# Fitting a nanobody to an RRM domain

The starting design is a 120-residue nanobody that lies side-on against the strands and neighbouring loops of its target, an RRM domain-containing protein from Protostomia.

Target: MILFLLGQSLGYGFVNYVRQEDALKAVSTLNGLRLQNKTIKVSFARPSSESIKGANLYVSGLPKSMSQPELENLFRPYGQIITSRILSDNITG

Starting nanobody: EVQLAESGGGLVEPGGSLRLSCAASGRISSIYDVGWGRQAPGKQRELVATIMRDGDIFYVDSVKGRFTISRDNAKNTVYLQMNSLKPEDTAVYYCNAERQISRGVYRISWGQGTQVTVSS

The predicted pose of the binder on its target:
Amino acid sequence: MILFLLGQSLGYGFVNYVRQEDALKAVSTLNGLRLQNKTIKVSFARPSSESIKGANLYVSGLPKSMSQPELENLFRPYGQIITSRILSDNITG
Amino acid sequence: EVQLAESGGGLVEPGGSLRLSCAASGRISSIYDVGWGRQAPGKQRELVATIMRDGDIFYVDSVKGRFTISRDNAKNTVYLQMNSLKPEDTAVYYCNAERQISRGVYRISWGQGTQVTVSS
Repeated sequence: MILFLLGQSLGYGFVNYVRQEDALKAVSTLNGLRLQNKTIKVSFARPSSESIKGANLYVSGLPKSMSQPELENLFRPYGQIITSRILSDNITG
Repeated sequence: EVQLAESGGGLVEPGGSLRLSCAASGRISSIYDVGWGRQAPGKQRELVATIMRDGDIFYVDSVKGRFTISRDNAKNTVYLQMNSLKPEDTAVYYCNAERQISRGVYRISWGQGTQVTVSS
């Protein structure tokens, strides 16, 4: 097969920090930020009832053109990132 | 890679409940983030709920308090319990599983979808 279908961004992202303190700074600073006429929302995922409190952030309202590296760059100033990703529509998958 | 098969959709009156199931062909615990999305006719697919591989759970605001995502690792199955259904919840619901391939690179698989219709 010669062609790969690239998924389109759904405008949602996830960013996981090493430290919850850094995630708090990111939420307080970036929630409500305007990007390309969109307003992004940044909030915590709900922690599991028995696990160590996580630092997973959910991001919505991202411009569909934003790449994963661009998402990571936006969140990098607030702390060390374990993972970041953008949810995409993979129709062929 | 992983194959996903949704079931449990149907027609229900407003205020009713449905439980969706998503059977996976391979083991999905600990390596995959799993979740549900939905797509109404003419609209882009939207995220509904996700269980991260570390156990953290996220819901979009429109379903918080009404929907519950869970997983049964022994049965390799993901569930979506949907209560207090509204006509706005009408959509094809798709299960997904996503894992990191390398730093910053993720692969997502979506199921075939199951129709949920909420109408009076």

All structures and binding outcomes here are computed predictions, not laboratory measurements. Numbering is sequential along each chain rather than following an antibody scheme, and mutations are always in the binder.

The binder's framework Leu47 rests against target Tyr12, Phe14, Tyr58 and Leu87. In CDR2, Asp54 and Asp56 hydrogen-bond to target Asn56, Ile57 pairs backbones with target Arg46, and Phe58 lies against target Tyr58. Binder Asp33 and Glu98 form salt bridges with target Arg85, which Tyr106 also contacts. Each variant is compared with the baseline, the best design up to that point.

## CDR3 and the flanks of CDR2

With N96Y+I108T, predicted affinity rises. Binder Asn96 has no stable contact, whereas tyrosine reaches target Leu87. The smaller Thr108 gives up the isoleucine's contact with target Asn90 and only brushes Leu87 and Ser88. Covering a leucine with an aromatic ring is a plausible gain, but neither mutation is tested alone. Both enter the baseline.

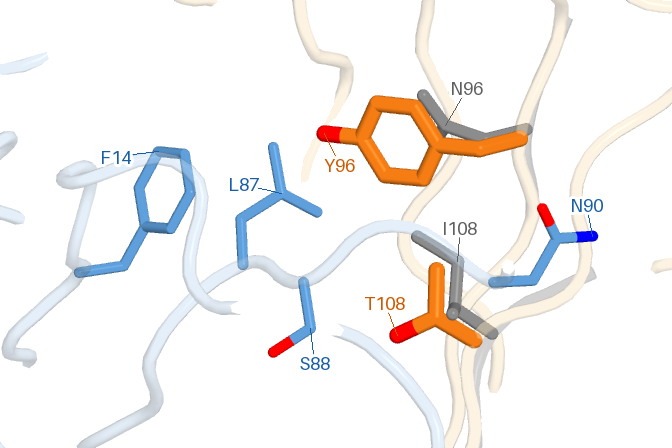
N96Y+I108T near target Phe14, Leu87, Ser88 and Asn90, with old side chains gray, new ones orange and target residues blue. Dashes in these pictures mark polar contacts in a single prediction; the description keeps to bonds found in a majority of the models.

Y59W+E98A is predicted to be severely damaging. The complex can no longer be placed reliably, so its new contacts are unknown. Binder Tyr59 only grazes target Arg46 in the baseline, while Glu98 has a salt bridge to target Arg85 that alanine cannot make. That loss is the likelier cause, though the bulky tryptophan may contribute.

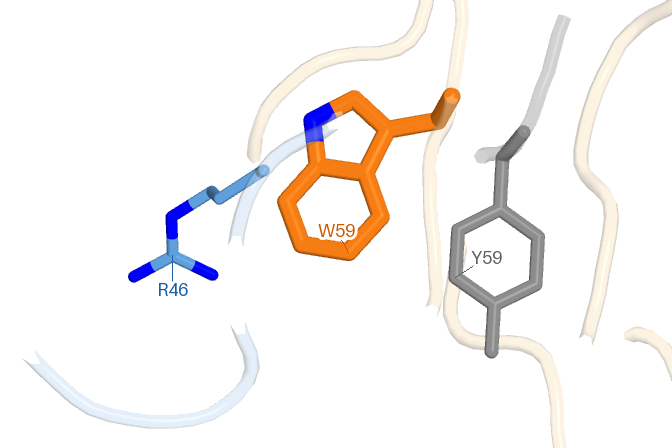
Y59W beside target Arg46.

R53G+G104L is expected to be a weaker binder. Glycine loses binder Arg53's faint contact with target Thr83, and Leu104 merely skims target Gln68, as Gly104 does, along with Glu72. These marginal contacts explain little. Adding one glycine and removing another may alter how the loops bend.

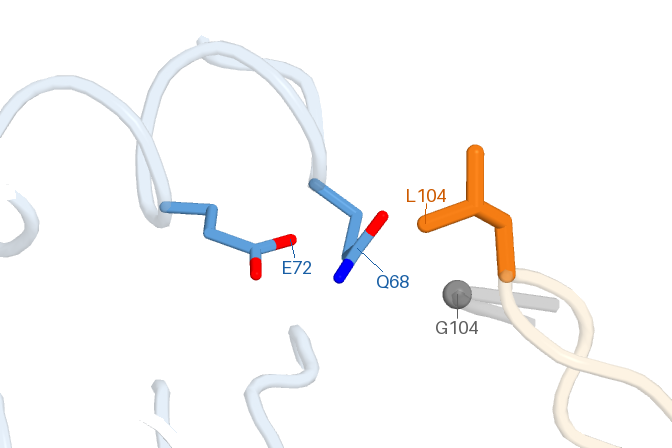
G104L near target Gln68 and Glu72.

## CDR2 along target Arg46, Asn56 and Tyr58

Y59R leaves predicted affinity about the same and is not kept. The arginine finds no lasting partner, and binder Met52 loses contact with target Ala45. The original tyrosine's light touch on target Arg46 seems dispensable.

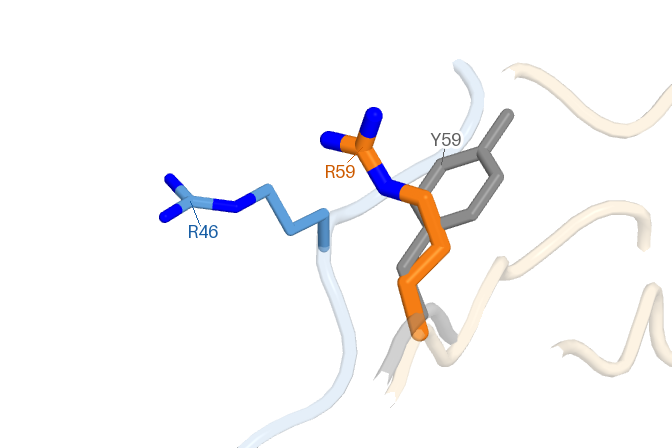
Y59R beside target Arg46.

I57V is predicted to be tolerated, with no gain to carry forward. Valine preserves the backbone hydrogen bond to target Arg46 and also nestles against that residue. Since the bond uses main-chain atoms, a similar branched side chain can reasonably support it.

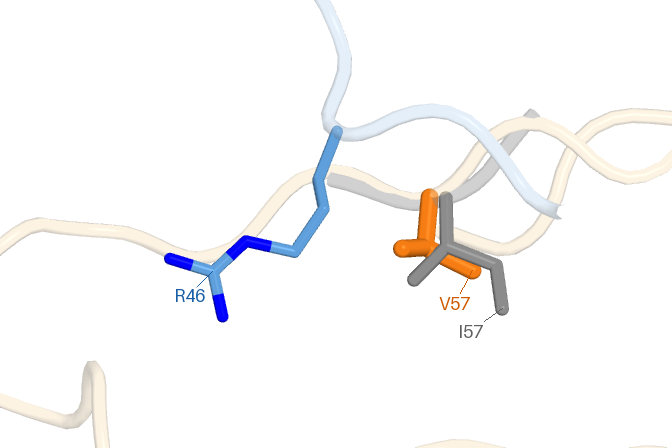
I57V beside target Arg46.

For I57V+F58N, predicted affinity falls. Binder Val57 keeps its backbone bond and Asn58 still meets target Tyr58, while Asp33 loses its close packing with target Arg85. I57V alone is neutral, which points to F58N. A small polar amide is probably a poor partner for the target's aromatic ring.

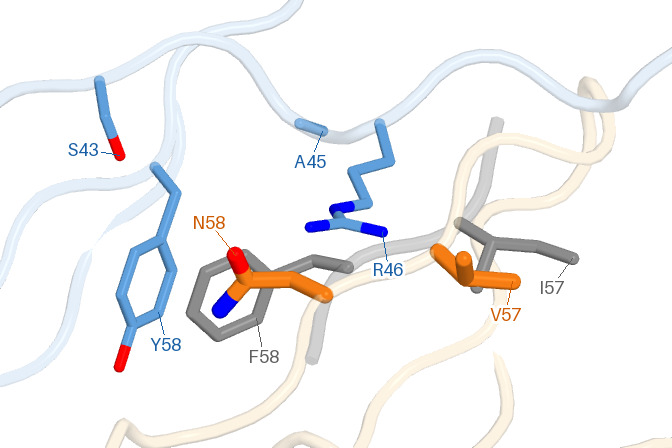
I57V+F58N with target Ser43, Ala45, Arg46 and Tyr58.

D56N+F58Y is also expected to bind more weakly. The binder's new Tyr58 stays against the target's Tyr58, but its new Asn56 makes only glancing contacts. Both hydrogen bonds to target Asn56 disappear, including the one from unchanged Asp54. This suggests that the two aspartates work as a pair, although the tyrosine's added hydroxyl could also cost something.

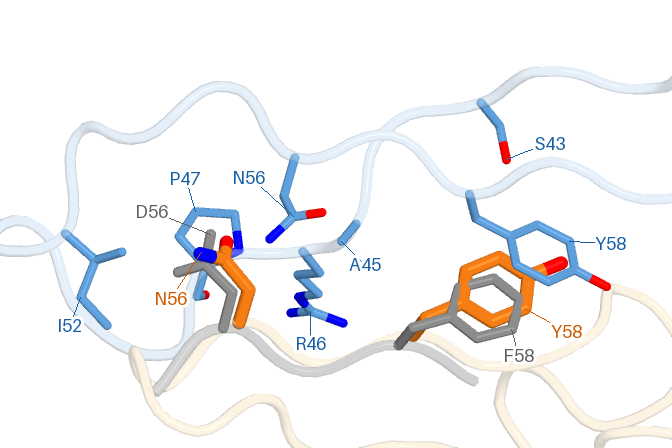
D56N+F58Y with target Ala45, Arg46, Pro47, Asn56 and Tyr58.

## CDR1 and the surroundings of target Arg85

D33P+G104D lowers predicted affinity. Binder Pro33 still lies against target Arg85 but cannot form the salt bridge, and Asp104 loses the glycine's slight contact with target Gln68. Proline restricts the backbone and replacing glycine removes flexibility, so loop shape could matter as much as charge.

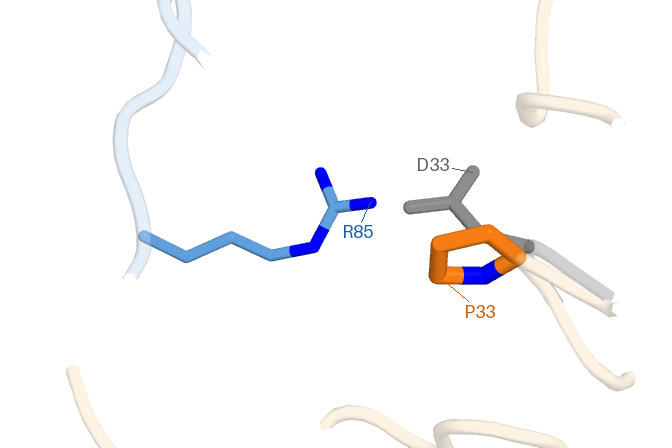
D33P beside target Arg85.

Y59R+Y106K is predicted to be damaging. Binder Lys106 trades the tyrosine's contact with target Arg85 for a hydrogen bond to the backbone of target Ile86, and Arg59 now sits near the like-charged target Arg46. As Y59R alone is tolerated, suspicion falls mainly on replacing a ring beside Arg85 with a positive side chain.

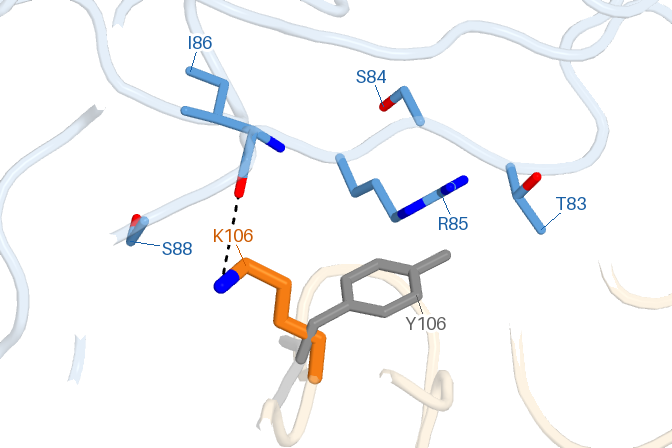
Y106K with target Thr83, Arg85, Ile86 and Ser88.

D33G makes little difference to predicted affinity, and the baseline stands. Glycine gives up all stable contact with the target, salt bridge included. However, binder Tyr32 now lies against target Thr83 and Arg85, and Glu98 closes in on Arg85, which may compensate. Losing this salt bridge is therefore unlikely to explain the D33P+G104D result by itself.

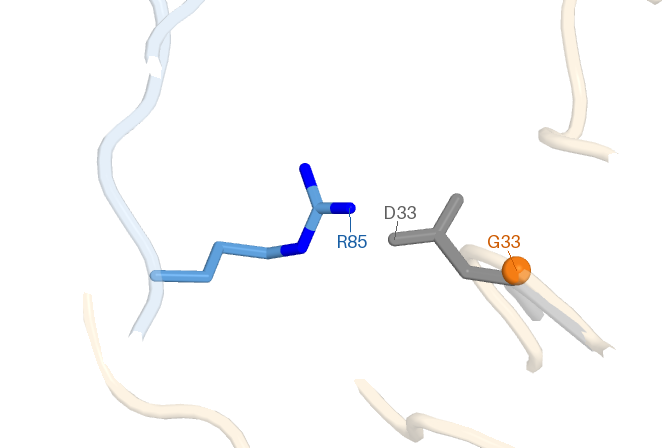
D33G beside target Arg85.

D33Q+I57F is expected to be a stronger binder. Gln33 replaces the salt bridge to target Arg85 with a hydrogen bond, and binder Tyr32 and Glu98 both gain packing there. Phe57 retains the backbone bond to target Arg46 and adds contact with that residue, as suits a ring beside an arginine. D33G and I57V show similar contact gains without benefit, so the cause is uncertain. Both mutations are carried forward.

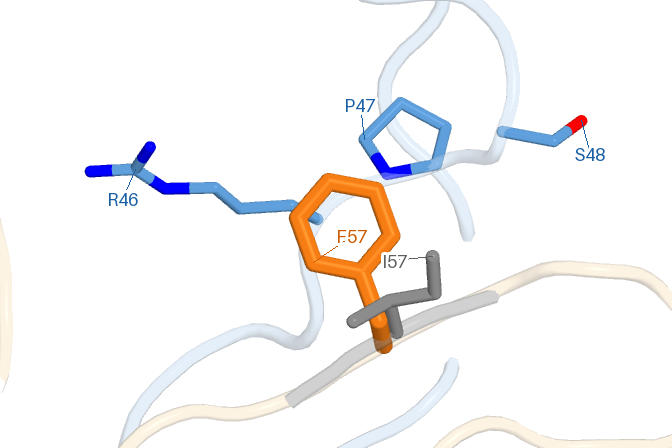
I57F with target Arg46, Pro47 and Ser48.

## The strand face and its rim

Predicted affinity holds roughly steady with F58H, which is not adopted. In this baseline, binder Phe58 touches target Phe14, Phe44, Ala45, Asn56, Leu57 and Tyr58. Histidine keeps only Tyr58, while binder Met52 regains target Ala45 and Thr108 settles against target Leu87. The phenylalanine's broad reach apparently counts for less than it seems.

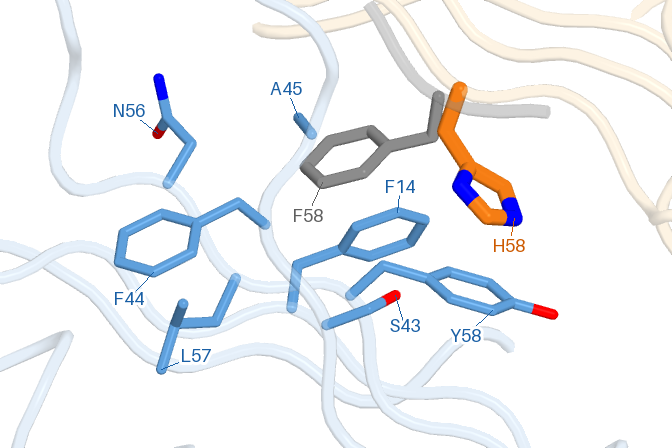
F58H with target Phe14, Phe44, Ala45, Asn56, Leu57 and Tyr58.

Y106I sends predicted affinity sharply down. Binder Tyr106 lies against target Thr83 and Arg85, and with isoleucine no dependable binding arrangement emerges. This single mutation shows that hydrophobicity is not enough here. The site probably wants tyrosine's flat ring and reach, consistent with the lysine result.

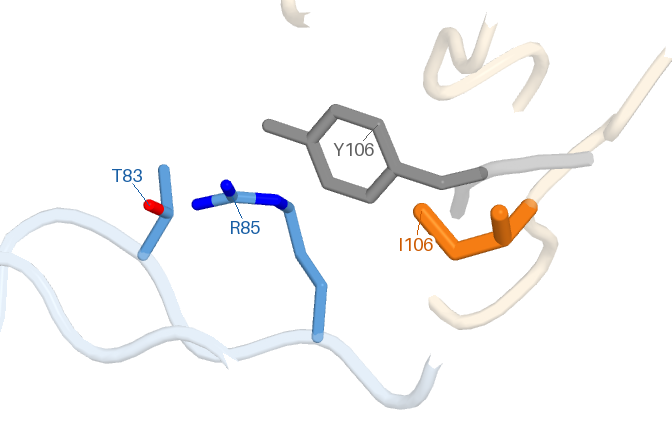
Y106I, overlaid on the earlier design's pose, with target Thr83 and Arg85.

Y32R+D56L is predicted to be very damaging. Binder Arg32 loses the tyrosine's contact with target Arg85, which it may repel. Leu56 touches target Ala45 but cannot hydrogen-bond to target Asn56, and binder Asp54 again loses its bond too. Two sites are disturbed at once, so the blame cannot be divided.

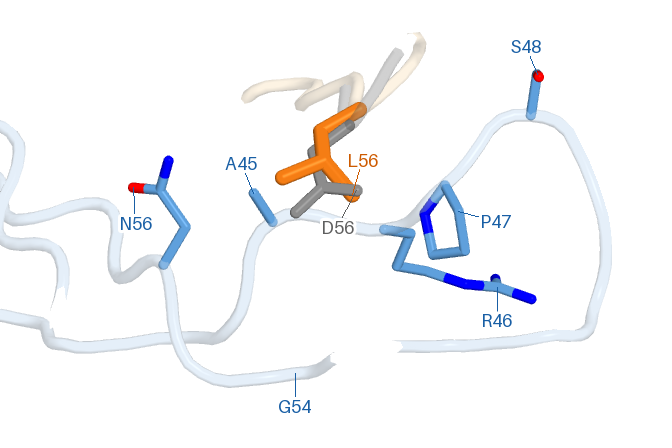
D56L with target Ala45, Arg46, Pro47, Ser48 and Asn56.

E98W+Y106W is expected to be a far weaker binder. Trp98 spreads across target Phe14, Arg85, Ile86 and Leu87 but forfeits the salt bridge. Trp106 keeps target Arg85 and loses Thr83. Binder Tyr32 also leaves Arg85, and Leu47 loses a backbone hydrogen bond to target Tyr12. Two large rings may crowd the site, and their added surface does not appear to replace the charge pairing.

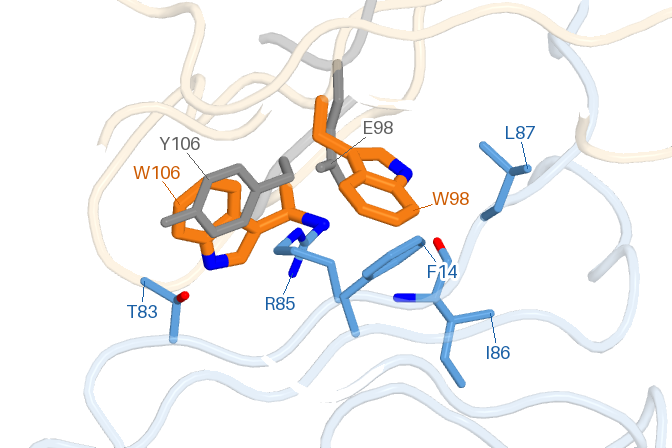
E98W+Y106W with target Phe14, Thr83, Arg85, Ile86 and Leu87.

F58V is predicted to be advantageous and joins the baseline. Of the phenylalanine's contacts, valine keeps only target Ala45 and Tyr58, so extra contact is not the explanation. A compact, nonpolar, strand-favoring residue may let CDR2 sit more comfortably. That would fit asparagine, tyrosine and histidine all bringing no gain in the variants that contain them.

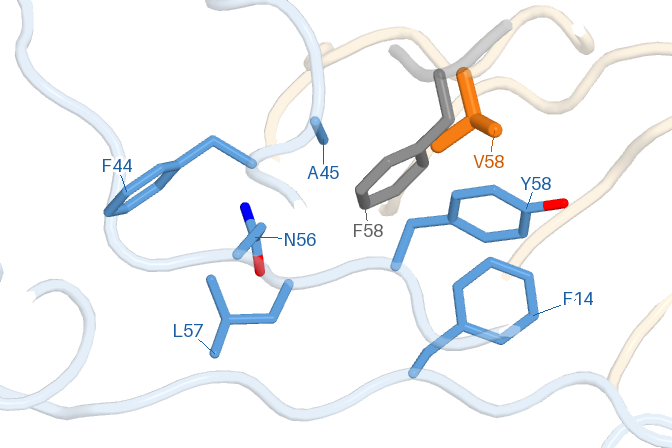
F58V with target Phe14, Phe44, Ala45, Asn56, Leu57 and Tyr58.

With F57I+E98Q, predicted affinity falls steeply. Binder Ile57 keeps the backbone bond to target Arg46 but loses the ring's packing. Gln98, similar in size to glutamate but uncharged, only skirts target Arg85 through Ser88. Earlier baselines accommodate Ile57, so the lost salt bridge is the stronger suspect, though it is not isolated.

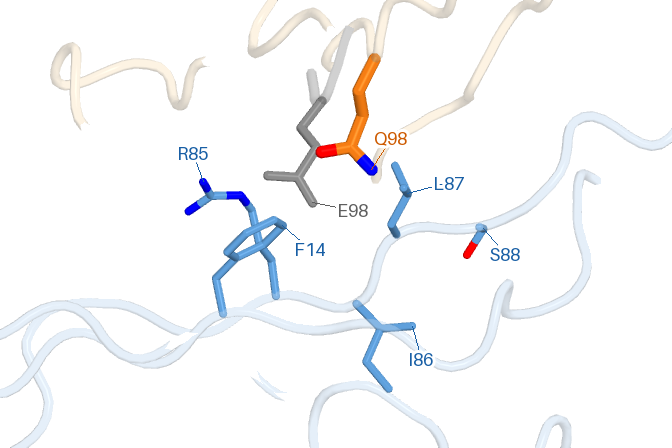
E98Q with target Phe14, Arg85, Ile86, Leu87 and Ser88.

V58F+R99K is expected to weaken binding. The restored binder Phe58 meets target Tyr58 but lacks the valine's contact with Ala45. Neither arginine nor lysine at binder position 99 engages the target consistently. The decline agrees with undoing F58V, although an indirect effect of R99K remains possible.

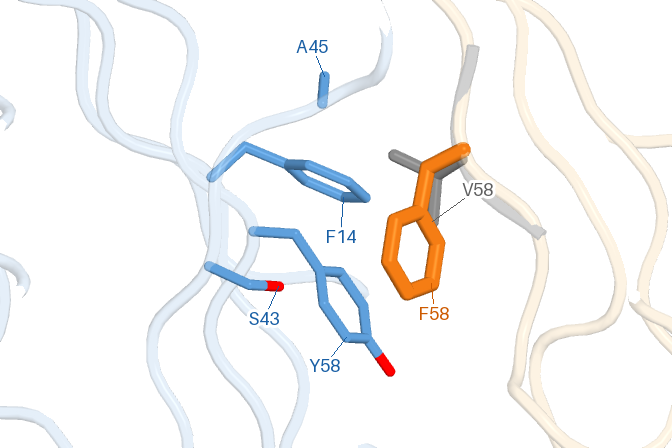
V58F with target Phe14, Ser43, Ala45 and Tyr58.

## What the target wants

The best design overall carries D33Q+I57F+F58V+N96Y+I108T. It is predicted to bind much more strongly than the start, with moderate confidence in the modelled interface.

Final nanobody: EVQLAESGGGLVEPGGSLRLSCAASGRISSIYQVGWGRQAPGKQRELVATIMRDGDFVYVDSVKGRFTISRDNAKNTVYLQMNSLKPEDTAVYYCYAERQISRGVYRTSWGQGTQVTVSS

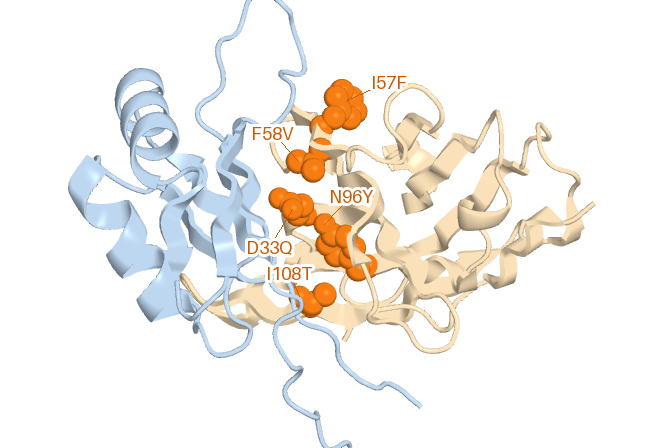
The whole final complex, with the target pale blue, the binder pale orange and side chains that differ from the start as orange spheres.

Around target Arg85, the predictions favor one acidic partner, binder Glu98, accompanied by Tyr106 and Tyr32. The evidence is most direct for Tyr106. Every variant replacing Glu98 fares far worse, though each has another mutation. Position 33 needs no charge, and glutamine serves well.

In CDR2, they favor keeping Asp54 and Asp56 facing target Asn56, and the backbone bond from position 57 to target Arg46, with phenylalanine there in the best design. Position 58 does best with a small nonpolar valine against target Ala45 and Tyr58.

Hydrophobic cover completes the interface. Binder Tyr96, introduced with Thr108, joins Leu47 and Trp110 around target Leu87, while Met52 covers target Phe14. The framework also links Gln44 to target Lys64 and Asp61 to target Lys41, though no variant tests these.

The predictions argue against placing positive side chains near target Arg85, replacing binder Glu98, Tyr106 or Asp56, and adding bulk simply to touch more of the target.